Our problem today is a surface with two characters. One side is a helix showing greasy side chains, several of them flexible methionines, with a lysine's positive charge among them. The other is the edge of a strand, where exposed backbone wants hydrogen-bonding partners. A binder has to cover the grease, respect the charge and satisfy the strand, all at once.

The target is the competence protein ComGG from Lactococcus, possibly just one domain of it, and the binder is a nanobody. Every statement about binding here is read off predicted structures; nobody has measured any of it.

Target sequence: MTAVVDNQKNLNSQKSFLIAQLMAKMTVGMSHDQTNGKIVFNHGRVEYQKTGEKLVISVSLTDGGDYRFKLPLSEKTN
Starting nanobody: EVQLVESGGGLVQPGGSLRLSCAASGRTESIFIMGWYRQAPGKGRELVAGISVIGGITGYADSVKGRFTISRDNAKNTLYLQMNSLRPEDTAVYYCAFDDNVGFSILFGGDLYWGQGTLVTVSS

Predicted structure:
């Protein structure tokens, strides 16, 4: 038995998570001053909402993966 | 250090088109995400579109999806925004921006750096 099949499944899961992380990071930068919104990506969609001291980012990939990120709101620096 | 220079703004009639350009120079290897924002008079800056350098991920605000297209020329380090079917509410100063976060811990953010802006006026 080779490890190739197990490595391929691991790589596919890592790829989906990496894509979701990139969409979330893009959402952090793209949301800027807005308290909520929706962003349509070529890989899926994102809904974000600032709630109290946190930014909640819900990522839905076209391949069916769903990810939710909760990030602390950061203060703007000079 | 990265320098961003925007161009392509102007006066256009409703239904018209414009193509904005943002030339990046300097240490461009640190750029992972670039985007376009706009600011209408008396309003805050709002998202228009973003693109990742890696993975070809593009995203659009709902208000412009289907009308605007973001693209990047890797060889020239140039970001474009093709704006079609322009409406008076698209009137704003458009800014190019980039995020220089080189790590994979993108959930903790990074700083956005801005160009000078280019004015787009959509009026009859």
């Amino acid at each position: 038995m080779t490890a190739v099949v197990d490595n391929q499944k691991n790589l596919n899961s890592q790829k989906s998570f990496l894509i979701a992380q990139l969409m979330a990071k893009m959402t952090v930068g793209m949301s800027h001053d807005q308290t909520n919104g929706k962003i349509v990506f070529n890989h899926g969609r994102v809904e974000y909402q600032k709630t109290g001291e946190k930014l909640v980012i819900s990522v839905s990939l076209t391949d069916g993966g769903d990810y939710r990120f909760k990030l602390p709101l950061s203060e703007k620096t000079n | 250090e990265v320098q961003l220079v925007e161009s392509g703004g102007g006066l256009v009639q409703p239904g018209g088109s414009l193509r904005l350009s943002c030339a990046a120079s300097g240490r461009t290897e640190s750029i992972f995400i670039m985007g376009w924002y706009r600011q209408a008079p008396g309003k805050g800056r709002e998202l228009v579109a973003g693109i990742s350098v890696i993975g070809g991920i593009t995203g659009y605000a709902d208000s412009v999806k289907g009308r605007f297209t973001i693209s990047r020329d890797n060889a020239k380090n140039t970001l474009y925004l093709q704006m079609n079917s322009l409406r008076p509410e698209d009137t704003a100063v458009y800014y190019c921006a980039f995020d220089d976060n080189v790590g994979f811990s993108i959930l903790f953010g990074g700083d956005l750096y801005w160009g000078q802006g280019t004015l787009v006026t959509v009026s009859s």

I number residues straight along each chain, not by an antibody scheme. On the target, Leu22 to Met30 lie in the helix, and Lys38 to Phe41 in the strand, with Asn42 and His43 just after. In the starting binder, Ile57 of CDR2 sits in the grease, neighbouring backbone pairs with Asn42, and Asp99 of CDR3 forms a salt bridge with target Lys25. This is our first parent.

The first candidate carries two CDR2 mutations, serine 52 to methionine and isoleucine 57 to histidine. Ser52 only grazes target Met26, while Ile57 packs among Ile19, Leu22, Met23, Met26, Phe41 and His43. When both are introduced, the predicted complex with the target is far weaker, and the parent stays. The model no longer places the binder with confidence. A likely reason is that histidine is too polar for Ile57's greasy setting, though methionine 52 may share the blame.

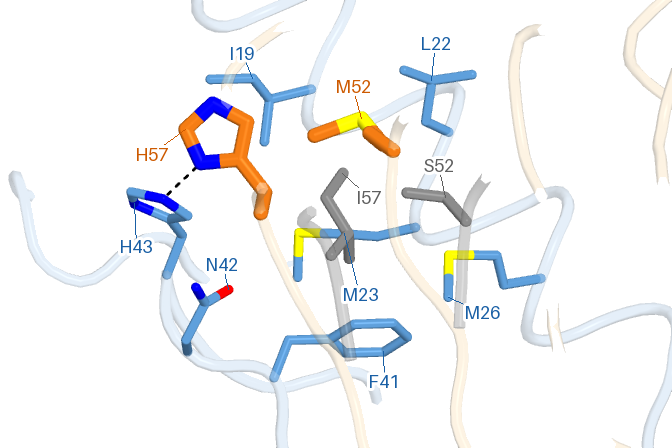
Isoleucine 57 to histidine and serine 52 to methionine, old side chains gray and new ones orange, with target residues including Met26, Phe41 and His43 in blue. Dashes in these pictures mark polar contacts in a single prediction; a bond that most other predictions lack is treated as absent in the text.

Next come glycine 56 to phenylalanine in CDR2 and isoleucine 106 to aspartate in CDR3. Gly56 offers a backbone hydrogen bond to target Asn42; Ile106 rests on Lys25. Following these mutations, the complex shows essentially unchanged binding in the model, and the parent is kept. Phe56 preserves the backbone bond, but Asp106 finds no steady partner and Asp99 loses its salt bridge with Lys25. The contacts alone don't explain why the ranking holds.

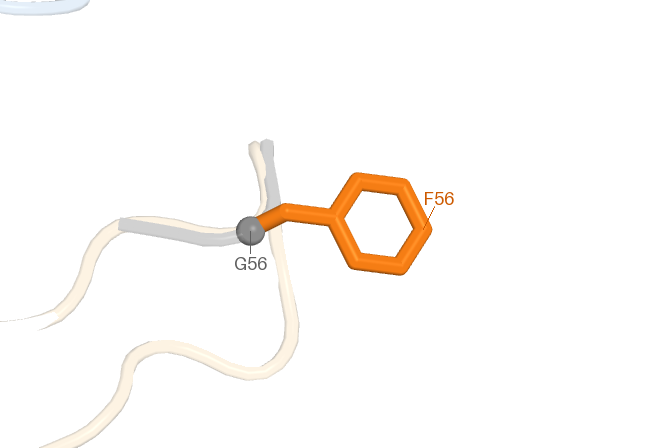
Glycine 56 to phenylalanine, with no target residue close enough to be drawn.

Now isoleucine 57 to valine, with asparagine 101 to aspartate in CDR3. We know Ile57's greasy neighbours; Asn101 merely brushes target Lys25. This variant is predicted to be a stronger binder than the parent, and it becomes the new parent. Val57 keeps Ile19, Met26 and His43, Asp101 forms a salt bridge with Lys25, and Ser52 now touches Leu22. Opposite charges meeting at Lys25 may well help, but the two mutations arrive together, so neither earns sole credit.

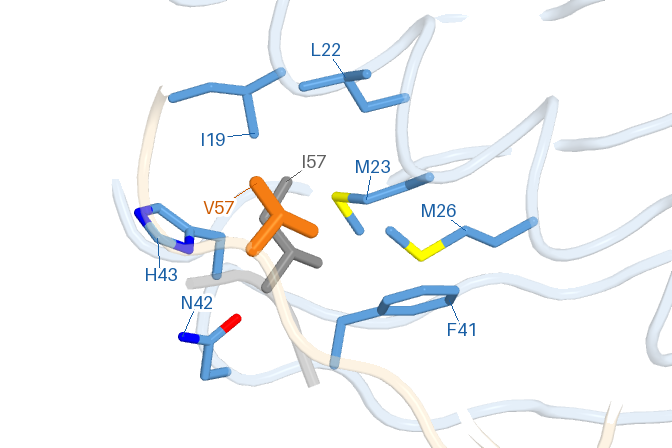
Isoleucine 57 to valine, near target residues including Ile19, Met26 and His43.

The next candidate brings three aromatics: threonine 58 to tryptophan, glycine 59 to phenylalanine and leucine 112 to tryptophan. Thr58 in CDR2 bonds to Asn42 through its backbone, Gly59 skims Met26, Met30, Val40 and Phe41, and Leu112 in CDR3 has no steady contact. For this trio, the model expects binding to hold at about the same level, so the parent remains. The pose shifts. Trp58 adds packing on Asn42, Phe59 covers Met26, Met30, Ile39 and Phe41, and Trp112 reaches Gly29 and Met30. Yet Leu47 loses Gly29 and Val57 loses Ile19; perhaps gains and losses cancel.

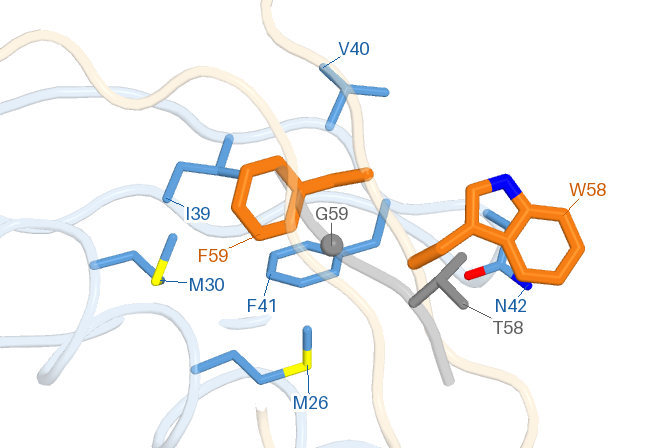
Glycine 59 to phenylalanine and threonine 58 to tryptophan, near target residues including Met26, Met30, Phe41 and Asn42.

We return to position 52, with serine 52 to threonine, joined by leucine 112 to phenylalanine. Ser52 packs on target Leu22; Leu112 still touches nothing steadily. The variant is built from the parent, and toward the target it is predicted to be a much weaker binder. It is not carried forward. Thr52 still meets Leu22, and Phe112 only skims Lys25, while Val57 loses Met26. That lost greasy contact may contribute, but it hardly accounts for so large a drop.

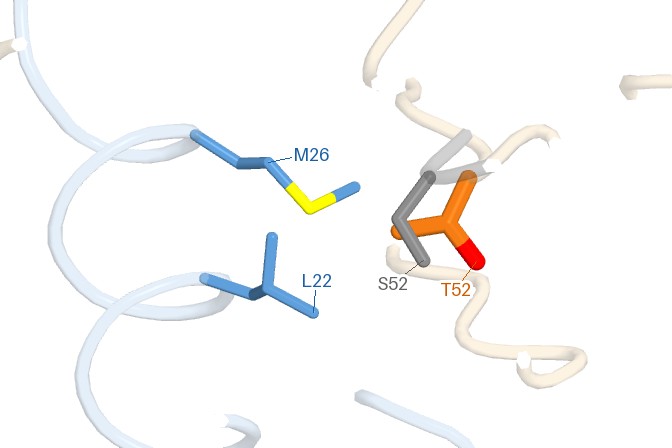
Serine 52 to threonine, near target Leu22 and Met26.

Three mutations follow: threonine 58 to leucine, and in CDR3 valine 102 to tyrosine and phenylalanine 104 to tyrosine. Thr58 holds Asn42 through backbone bonds, Val102 is idle, and Phe104 packs on target Leu18 and Gln21. When all three are introduced, the modelled complex is tighter, and this variant is our new parent. Leu58 keeps the backbone bonds and lays its side chain against Asn42. Neither tyrosine makes steady contact, but Ile106 gains Gln21 and a backbone bond to Lys25, and Gly56 adds one to His43. Leucine's larger nonpolar surface may help, though the trio can't be separated.

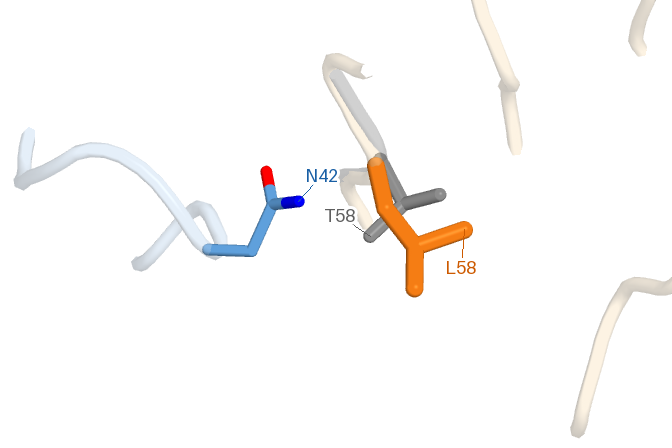
Threonine 58 to leucine, beside target Asn42.

Here are two neighbours in CDR2, isoleucine 51 to proline and serine 52 to tryptophan. Ile51 lightly touches Met26, and Ser52 sits on Leu22. Following this pair, the binder–target complex shows severely impaired binding by prediction, so the parent stands. No reliable placement emerges. Tryptophan is far bulkier than serine and proline stiffens the backbone; either could disturb this loop.

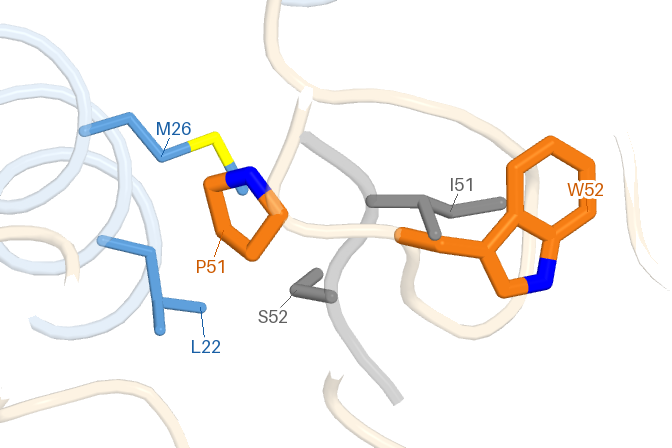
Serine 52 to tryptophan and isoleucine 51 to proline, laid onto the parent's pose near target Leu22 and Met26.

The next candidate has serine 52 to leucine and isoleucine 106 to serine. Ser52 packs on Leu22; Ile106 packs on Gln21 and Lys25 and bonds to Lys25 through its backbone. This variant is predicted to be a far weaker binder than the parent, which we keep. Its position on the target is left unresolved. Serine 106 gives up most of isoleucine's nonpolar surface, a plausible cost, while leucine 52 is a second suspect.

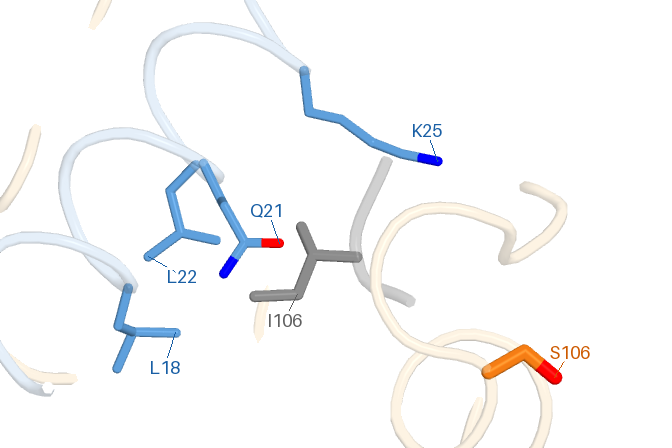
Isoleucine 106 to serine, laid onto the parent's pose near target residues including Gln21 and Lys25.

Now leucine 58 to lysine, glycine 59 to asparagine and leucine 107 to tyrosine. Leu58 packs on and bonds to Asn42, Gly59 grazes Met26, Met30 and Phe41, and Leu107 in CDR3 packs on Ala24, Lys25 and Phe69. For this combination, the model expects binding to fall sharply, and the parent is unchanged. The interface can't be assigned confidently. Lysine 58 swaps a nonpolar side chain for a charged one, which may hurt, but three mutations share the result.

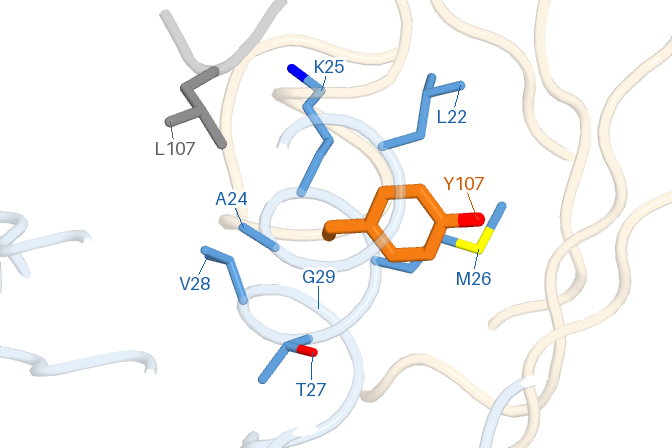
Leucine 107 to tyrosine, laid onto the parent's pose near target residues including Ala24, Lys25 and Val28.

Serine 52 to aspartate comes with serine 105 to threonine in CDR3. Ser52 lies against Leu22, and Ser105 has no steady partner. Again built from the parent, this variant is computed to be much the weaker binder toward the target, and it is set aside. The model can't commit to a docking arrangement. A negative charge beside leucine and methionine is a likely problem.

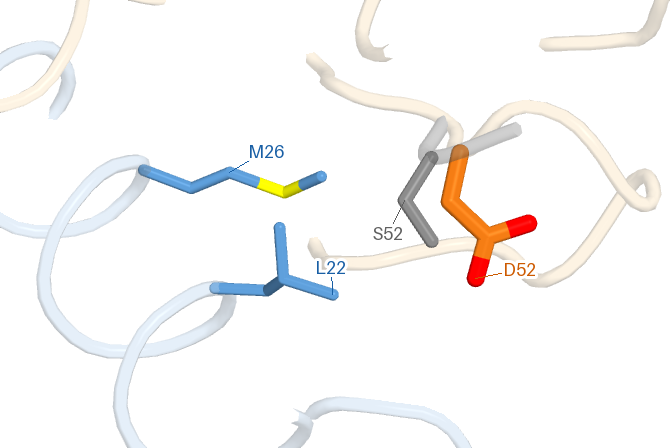
Serine 52 to aspartate, laid onto the parent's pose near target Leu22 and Met26.

A single mutation now, glycine 109 to aspartate in CDR3. Gly109 gives target Lys25 a backbone hydrogen bond. When the aspartate is introduced, the predicted complex is weaker, and the parent stays. Asp109 finds a salt bridge with Lys76 instead, while Leu107 loses its packing on Lys25. The new charge pair apparently doesn't repay what is lost around Lys25.

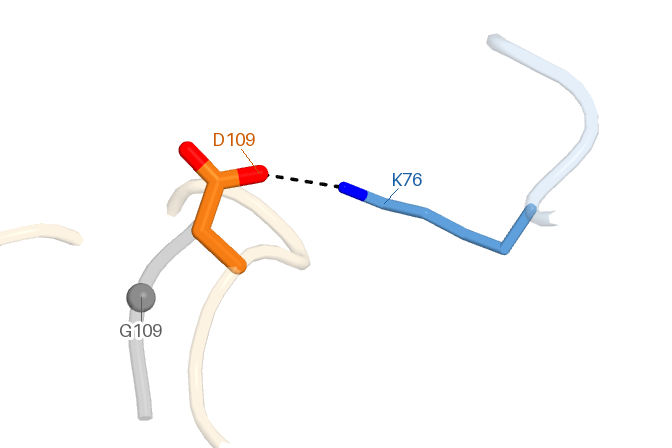
Glycine 109 to aspartate, with the old binder laid onto the new pose near target Lys76.

Next, glycine 59 to asparagine with isoleucine 106 to valine. Gly59 skims the two methionines and Phe41; Ile106 packs on Gln21 and Lys25 and holds Lys25 by its backbone. Following these mutations, the complex shows strongly impaired binding in the model, so neither is adopted. The binder has no dependable placement. Valine is only slightly smaller than isoleucine, so polar asparagine near the grease is perhaps the likelier culprit, but the pair is not separated.

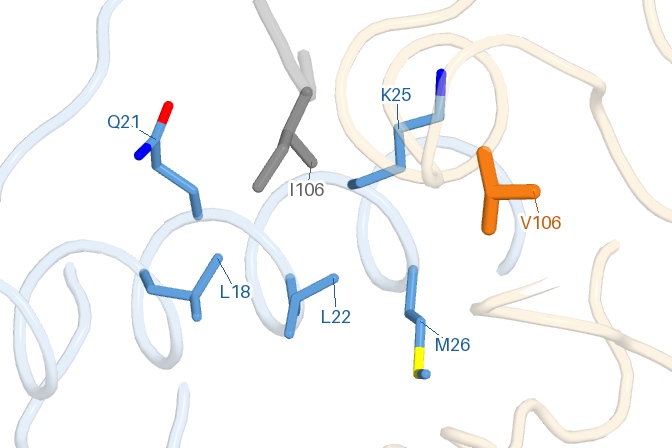
Isoleucine 106 to valine, laid onto the parent's pose near target residues including Gln21, Lys25 and Met26.

Three together: isoleucine 54 to valine, valine 57 to threonine and phenylalanine 108 to leucine. Ile54 brushes Leu18 and Leu22, Val57 packs on Ile19, Leu22, Met26, Phe41 and His43, and Phe108 packs on Leu71. This variant is predicted to be a weaker binder than the parent, which we retain. The pose shifts. Leu108 gains Gln21, Lys25 and Phe69, but Thr57 keeps only a backbone bond to Asn42. Threonine, more polar than valine, may suit that greasy pocket less well.

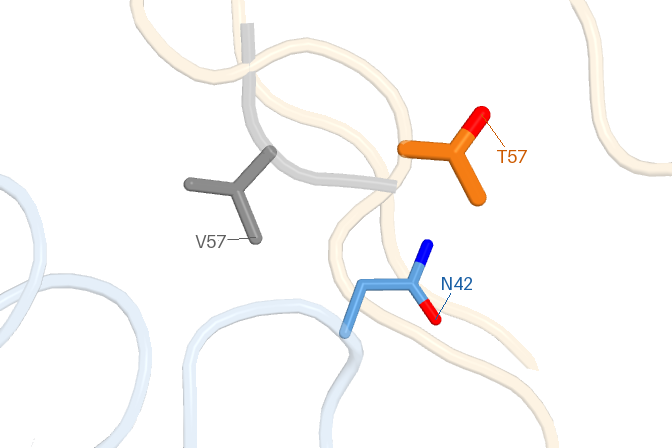
Valine 57 to threonine, with the old binder laid onto the new pose near target Asn42.

Consider aspartate 99 to tyrosine with serine 105 to glutamine, both in CDR3. Asp99 makes the salt bridge with Lys25; Ser105 is idle. For this pair, the model expects binding to fall, and the parent carries on. Tyr99 barely reaches Val28 and Gly29, and Gln105 stays idle. Losing the negative charge opposite Lys25 is the simplest explanation.

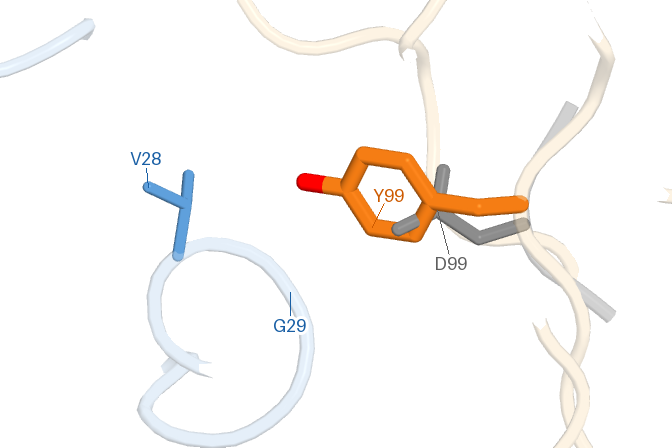
Aspartate 99 to tyrosine, with the old binder laid onto the new pose near target Val28 and Gly29.

Another trio: isoleucine 54 to phenylalanine, glycine 56 to tyrosine and glycine 109 to aspartate. Ile54 grazes Leu18 and Leu22, Gly56 bonds to Asn42 and His43 through its backbone, and Gly109 does the same to Lys25. The variant is built from the parent, and its predicted binding is far weaker. We don't keep it. The model offers no trustworthy pose. Aspartate 109 alone costs less than this, so the added aromatic bulk may deepen the loss.

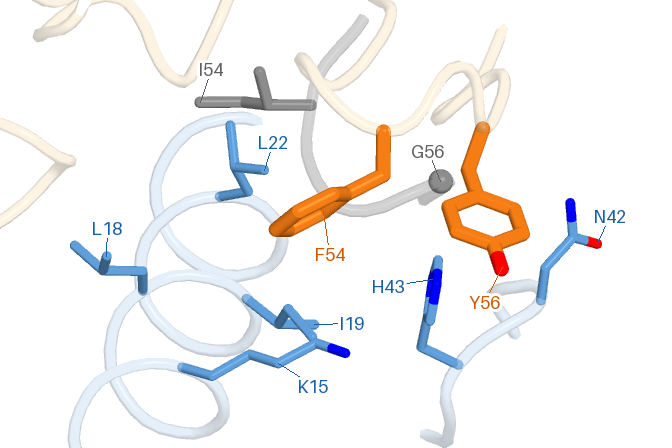
Glycine 56 to tyrosine and isoleucine 54 to phenylalanine, near target residues including Leu18, Leu22, Asn42 and His43.

Glycine 50 to lysine stands alone. Gly50, at the start of CDR2, lightly touches target Met26 and Met30. When lysine is introduced, the modelled complex is far weaker, and the parent holds its place. Confidence in the placement disappears. A long, charged side chain is a poor match for two methionines, and it needs room that glycine leaves free.

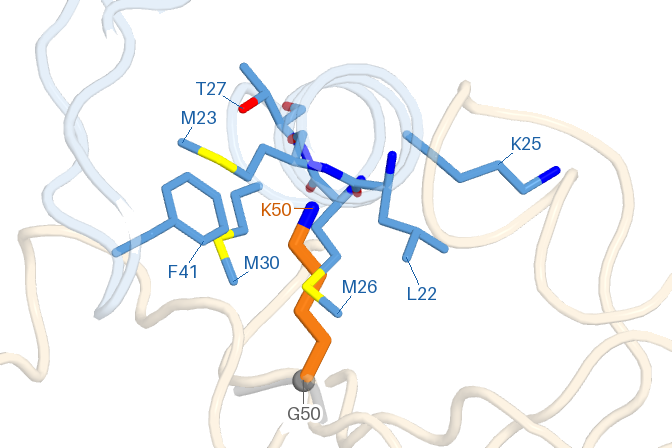
Glycine 50 to lysine, laid onto the parent's pose near target residues including Met26, Met30 and Phe41.

Another single mutation, isoleucine 33 to tryptophan in CDR1. Ile33 packs on Leu22, Lys25 and Met26. Following it, the complex shows improved binding by prediction, and this variant becomes the parent. The pose shifts, and Trp33 now covers Met26, Gly29 and Met30. Phe32 gains Lys25 and Met26, and Tyr37 bonds to the backbone of Gly29, while Leu47 gives up some contacts. Tryptophan's broad aromatic face probably suits the flexible methionines.

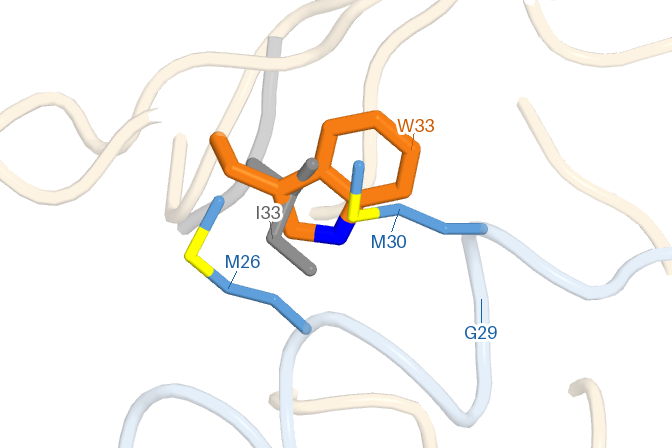
Isoleucine 33 to tryptophan, with the old binder laid onto the new pose near target Met26, Gly29 and Met30.

That last parent is the overall best, predicted to be far stronger than the starting nanobody. It carries tryptophan 33, valine 57, leucine 58, aspartate 101, tyrosine 102 and tyrosine 104.

Final design: EVQLVESGGGLVQPGGSLRLSCAASGRTESIFWMGWYRQAPGKGRELVAGISVIGGVLGYADSVKGRFTISRDNAKNTLYLQMNSLRPEDTAVYYCAFDDDYGYSILFGGDLYWGQGTLVTVSS

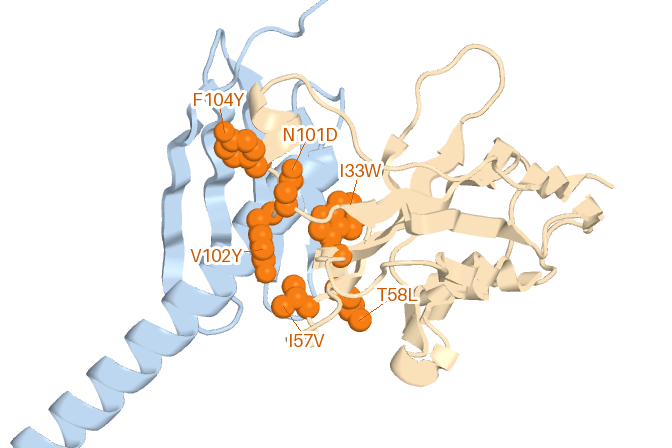
The whole final complex, with the target pale blue, the binder pale orange, and the side chains that differ from the start shown as orange spheres.

So what does this target want? The predictions favor a broad aromatic at 33, beside Phe32, over Met26 and Met30; that gain is isolated. At 57 they favor a compact, nonpolar side chain: valine does well, while histidine and threonine appear only in losing combinations. Leucine at 58 fits beside Asn42, while the backbone there, with Tyr60, serves the strand edge.

Small residues matter too. Glycine is favored at 50 and 109, where single mutations test it. Serine at 52 looks best left alone, since all five replacements fare far worse, though always with company. At 59, phenylalanine is tolerated in one combination, while asparagine sits in two poor ones.

Lys25 calls for more caution. Acids at 99 and 101 look helpful along the way, yet the final interface shows no steady salt bridge there; Phe32 and Tyr102 pack on that lysine instead. An acid nearby is reasonable, but not at 109. Above all, the predictions advise against putting charge or needless bulk where CDR2 meets the methionines.